User: The target is a TonB-like protein from Gallaecimonas pentaromativorans.

Target sequence: MKRILLPALLALAGCSEQPEPQACQGLAACAAQMQQRVVSHADWVCHPELAQYLVVVTVRLDRQGQALGLGVSHSSGNSMVDNQSLEAVQQSLPLYEVSSLSDADFAEASEINFTFAGLDR

Starting nanobody: QVQLQESGGGLVQPGGSLRLSCSASGSGLDNSHFGWYRQALGKQRELVANIGPDGYINYIDSVKGRFTISRDNAKNMVYLQMNSLKPEDTAVYFCNALDIKGRFSIGAEIYWGQGTQVTVSS

All structures and effects on binding here are computed predictions, not measurements.

The first round changes the binder's G to S at position 52, in CDR2, numbering sequentially along the chain. What happens?

Expert: The starting nanobody has no reliable placement on the target, so G52 has no assignable partners. Serine comes out behind in the prediction. Its placement is also uncertain, leaving no contacts to explain why.

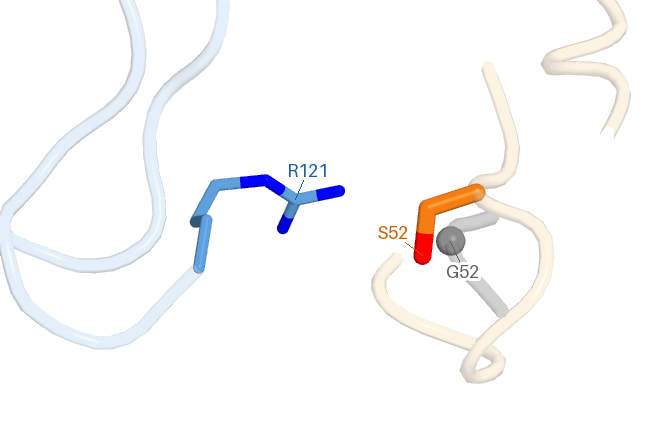
G to S at position 52 near target R121, with the old side chain gray, the new one orange and target residues blue. Here and below, any dashes link polar atoms that lie close in one sampled model; some don't hold up in repeat predictions, and the text doesn't count them.

User: What about I to F at position 110, in CDR3?

Expert: The partners of I110 are likewise unknown. The calculation disfavors phenylalanine, and the larger aromatic side chain brings no settled binding mode.

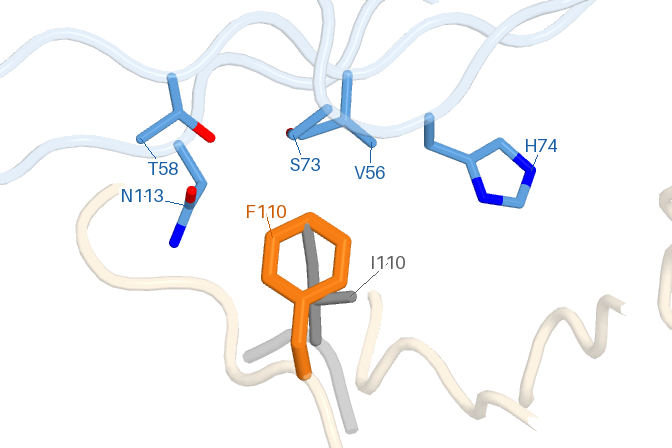
I to F at position 110, with target V56, H74 and N113.

User: And Y to A at position 56 with R to A at position 103?

Expert: Neither original residue has dependable contacts. Trimming both is expected to hurt, and the complex stays unresolved.

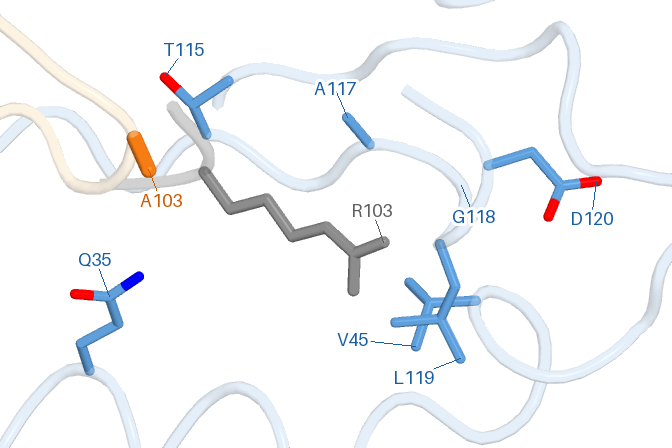
R to A at position 103, with target T115, A117 and D120.

User: How does R to T at position 103 do alone?

Expert: Again starting from an arginine with no defined partner, the mutation is predicted to be deleterious. No trustworthy pose emerges, and the starting sequence remains the working design.

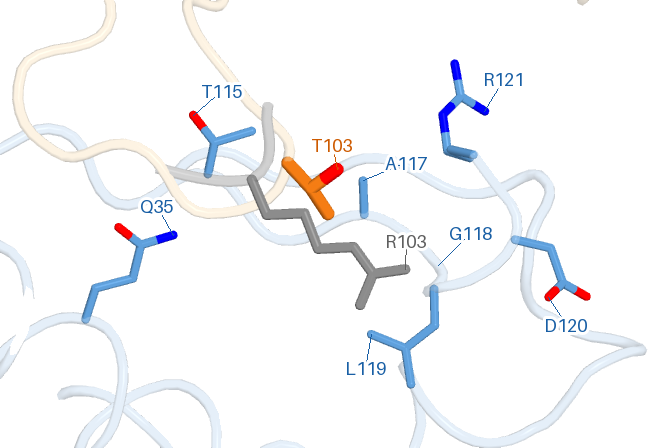
R to T at position 103, with target T115, A117 and D120.

User: Next come H to F at position 33, D to R at position 54, Y to A at position 56 and R to A at position 103.

Expert: None of the four has established contacts beforehand. The combination comes out ahead in the prediction and becomes the working design. A defined pose appears: binder F33 in CDR1 rests against target L54, R54 against target D120, and A56 against target A51 and Q52. Binder A103 meets target T115 and hydrogen bonds to it through its backbone.

The two alanines were disfavored by themselves, so position 33 or 54 probably contributes, perhaps together with them. Phenylalanine suits a leucine partner, and losing the aspartate may relieve repulsion from target D120.

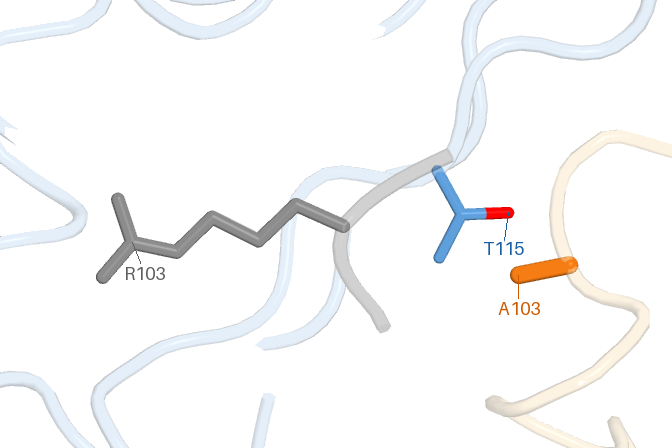
R to A at position 103 beside target T115, with the previous binder overlaid on the new pose.

User: What follows from A to L at position 56, N to L at position 58, A to H at position 103 and A to L at position 108?

Expert: Binder A56 and A103 have the contacts just described. N58 lies against target Q52 and Y53 and hydrogen bonds to the backbone of target S76, while the backbone of binder A108 bonds to target N113. This set is strongly disfavored by the calculation. The defined pose disappears, possibly because larger side chains crowd the interface and leucine cannot supply asparagine's hydrogen bond.

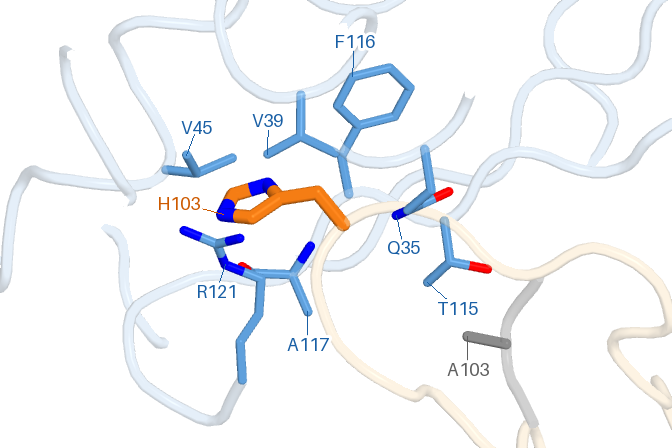
A to H at position 103, overlaid on the earlier pose, with target V45, T115 and A117.

User: How about G to S at position 52, P to I at position 53, F to L at position 104 and S to G at position 105?

Expert: Binder G52 and P53 graze target D120, and S105 brushes target I112 and N113. F104 is more engaged, lying against target A31, Q35, I112 and F114. The variant falls far behind in the prediction and cannot be placed reliably. Altered flexibility in both loops could be responsible, but no mutation is isolated.

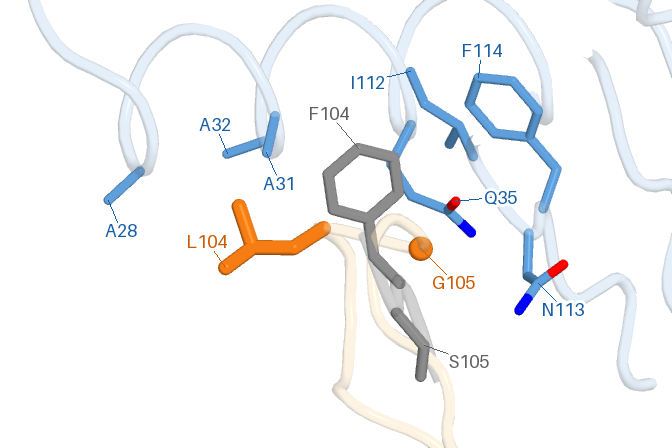
F to L at position 104 and S to G at position 105, overlaid on the earlier pose, with target Q35, I112 and F114.

User: And N to T at position 58 with A to Q at position 103?

Expert: Binder N58 contacts target Q52, Y53 and S76, and A103 sits at target T115. The pair is expected to hurt badly. The pose becomes uncertain, perhaps because threonine cannot reach the target S76 backbone or glutamine needs too much room.

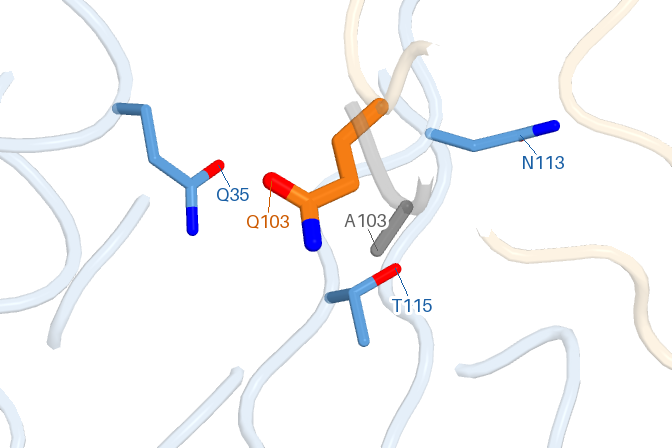
A to Q at position 103, with target Q35, N113 and T115.

User: What does F to V at position 104 do?

Expert: Binder F104 covers target A31, Q35, I112 and F114. Valine is strongly favored by the calculation and joins the working design. It occupies a different hydrophobic patch, between target helix residues V38 and V39 and strand residues F114 and F116.

CDR3 appears to slide along that strand. Binder A103 leaves target T115 for A117, binder S105 pairs with the target T115 backbone, and binder I106 leaves target L27 for the phenylalanine's former site. Binder F33, P53 and R54 also gain contacts with target R121. The compact valine probably permits a better register for the whole loop.

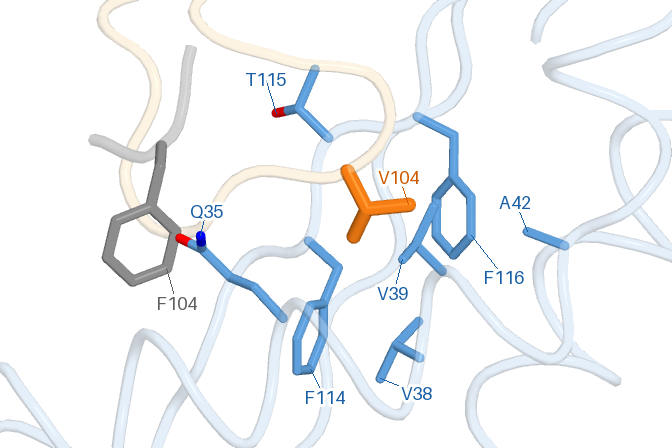
F to V at position 104 with target V38, V39, F114 and F116, the previous binder overlaid on the new pose.

User: Then V to N at position 104?

Expert: Binder V104 nestles among target V38, V39, F114 and F116. Asparagine is predicted to be highly deleterious. No dependable pose remains, probably because burying an amide among nonpolar side chains leaves its hydrogen bonding unsatisfied.

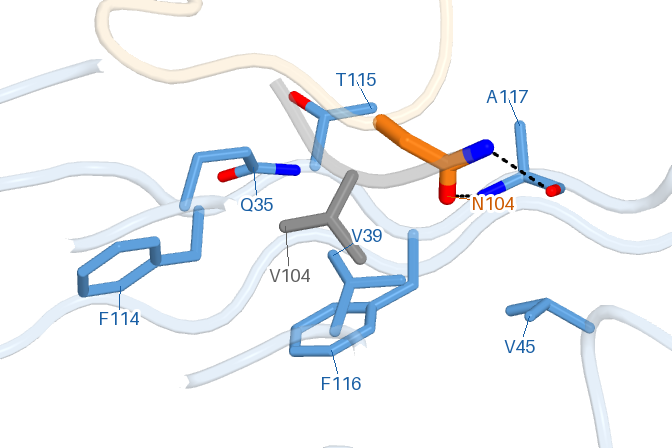
V to N at position 104, with target V39, F114 and F116.

User: What about I to T at position 57?

Expert: Binder I57 only skims target Q52. The mutation is predicted to be neutral and is not kept. Threonine makes the same glancing contact, suggesting that little depends on this side chain.

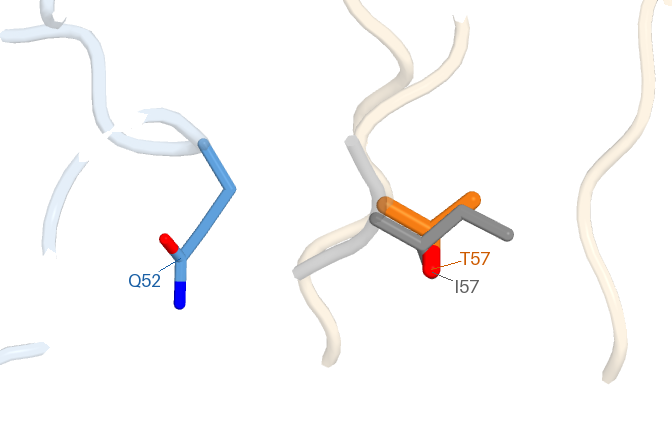
I to T at position 57, with target Q52.

User: Next are F to I at position 33, A to P at position 103, I to L at position 106 and G to N at position 107.

Expert: Binder F33 touches target L54, D120 and R121, and I106 touches target A31, M34, Q35, I112 and F114. A103 meets target V45 and R121 and pairs backbones with target A117, as G107 does with target N113. The prediction puts this variant far behind. Its placement is unreliable, so the cause is unclear, though reshaping two hydrophobic contacts may spoil the fit.

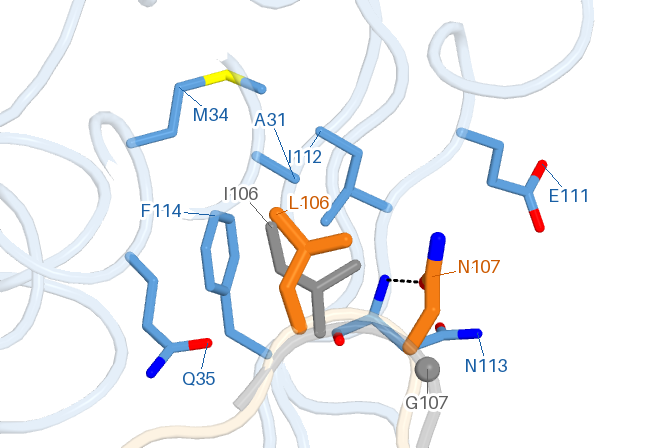
I to L at position 106 and G to N at position 107, with target Q35, I112, N113 and F114.

User: How do R to Q at position 54 and G to D at position 107 fare?

Expert: Binder R54 lies against target D120 and hydrogen bonds with it and the target R121 backbone, while G107 pairs with target N113. The calculation disfavors the pair. D107 adds a bond to the target N113 backbone, but Q54 touches target D120 without the hydrogen bonds, and binder F33 loses target D120 and R121. Removing a positive charge beside that aspartate may outweigh the gain.

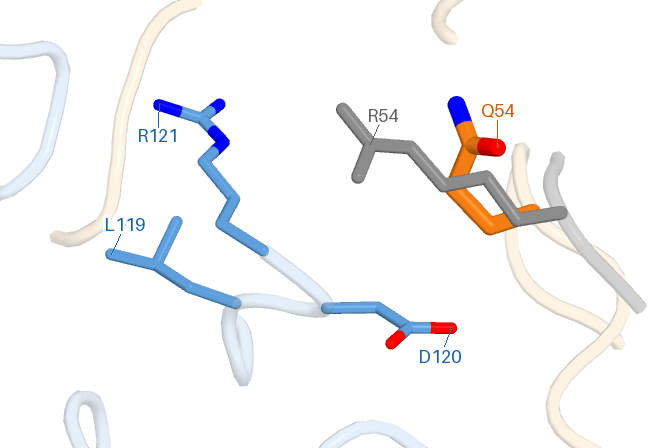
R to Q at position 54, with target L119, D120 and R121.

User: And I to T at position 57 with I to V at position 100?

Expert: Binder I57 grazes target Q52, and I100 touches target A117 and R121. This comes out about level in the prediction, so the working design stands. T57 still grazes its partner, while V100 keeps only target A117, suggesting that the reach to R121 is dispensable here.

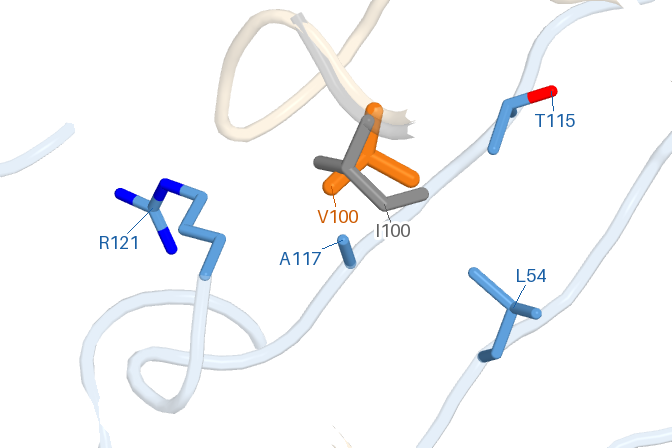
I to V at position 100, with target A117 and R121.

User: What about S to M at position 105 with G to N at position 107?

Expert: Binder S105 and G107 pair backbone to backbone with target T115 and N113, respectively. The mutations are predicted to be beneficial, and both enter the working design. The pairing survives, while M105 adds side-chain packing against target T115 and N107 adds a hydrogen bond to the target N113 backbone. Target Q35 now bonds to the backbone of binder V104 instead of I106. Both side chains plausibly reinforce the strand pairing, though their contributions cannot be separated.

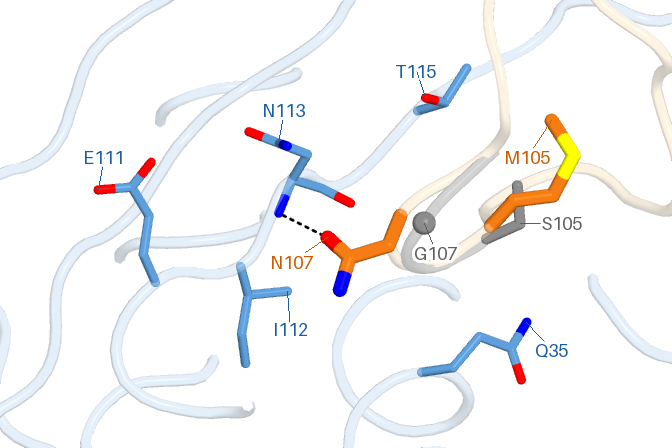
S to M at position 105 and G to N at position 107, with target N113 and T115.

User: Now R to V at position 54, G to S at position 55, L to M at position 98 and N to K at position 107?

Expert: Binder R54 engages target D120 and R121, G55 bonds to target D120, L98 rests on target L54, and N107 bonds to target N113. Together the mutations are expected to hurt considerably. The bonds from these residues' backbones persist, but the side-chain bonds to target R121 and N113 go, with K107 reaching the target E108 backbone instead. M98 only brushes target L54 and V56. Lost polar contacts and looser packing may both matter.

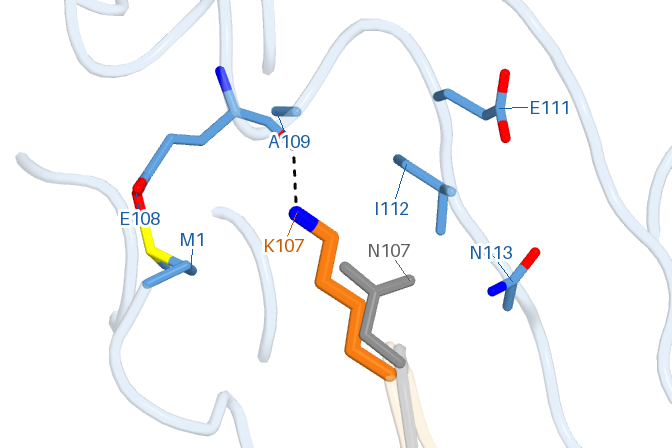
N to K at position 107, with target E108, E111 and N113.

User: And F to N at position 33, N to W at position 58, L to Y at position 98 and A to P at position 103?

Expert: Binder F33 touches target Q52, L54 and D120, and N58 touches target Q52, Y53 and S76. L98 meets target L54, and A103 meets target V45, A117 and R121. The calculation heavily disfavors this set. N33 has no stable partner and W58 retains only target Q52, whereas Y98 keeps its contact and P103 still pairs with target A117. The losses at 33 and 58 seem the likelier causes, along with hydrogen bonds lost by binder N50 and R54.

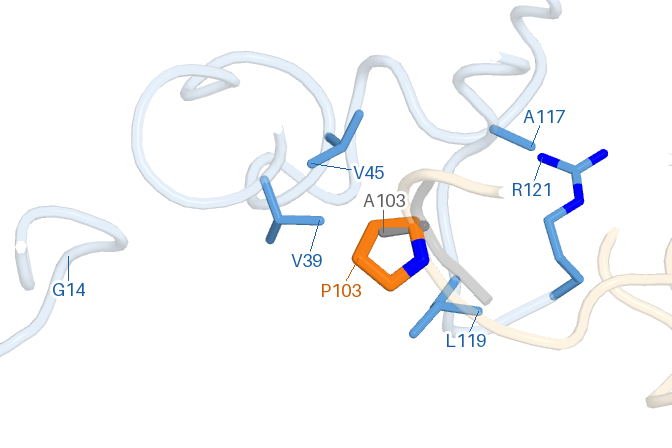
A to P at position 103, with target V39, V45, A117 and L119.

User: Which design is best overall, and what does this target want?

Expert: The working design from round 15 is best, far ahead of the start in the prediction. Its new residues are F33, R54, A56, A103, V104, M105 and N107.

Final sequence: QVQLQESGGGLVQPGGSLRLSCSASGSGLDNSFFGWYRQALGKQRELVANIGPRGAINYIDSVKGRFTISRDNAKNMVYLQMNSLKPEDTAVYFCNALDIKGAVMINAEIYWGQGTQVTVSS

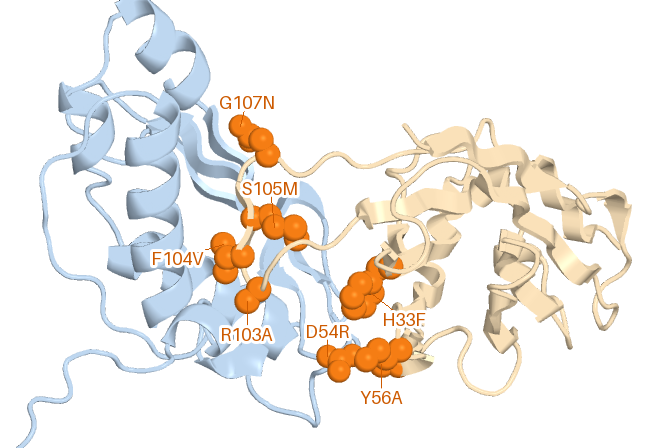
The final complex, with the target pale blue, the binder pale orange and side chains that differ from the start as orange spheres.

The predictions favor a CDR3 whose backbone at 103, 105 and 107 pairs with target A117, T115 and N113. The clearest preference is for compact, nonpolar valine at binder 104, with I106 beside it between the target's helix and strand. Alanine fits at 103, and methionine at 105 with asparagine at 107 is favored as a pair.

Around that core, the calculations favor hydrophobic binder F33 and L98 against target L54, positively charged binder R54 near target D120, and the amide of binder N58 at the target S76 backbone, although these preferences rest on combined mutations. They argue against a polar or bulky aromatic residue at 104 and, less certainly, against giving up the packing at 33 or the side-chain hydrogen bonds at 54 and 58.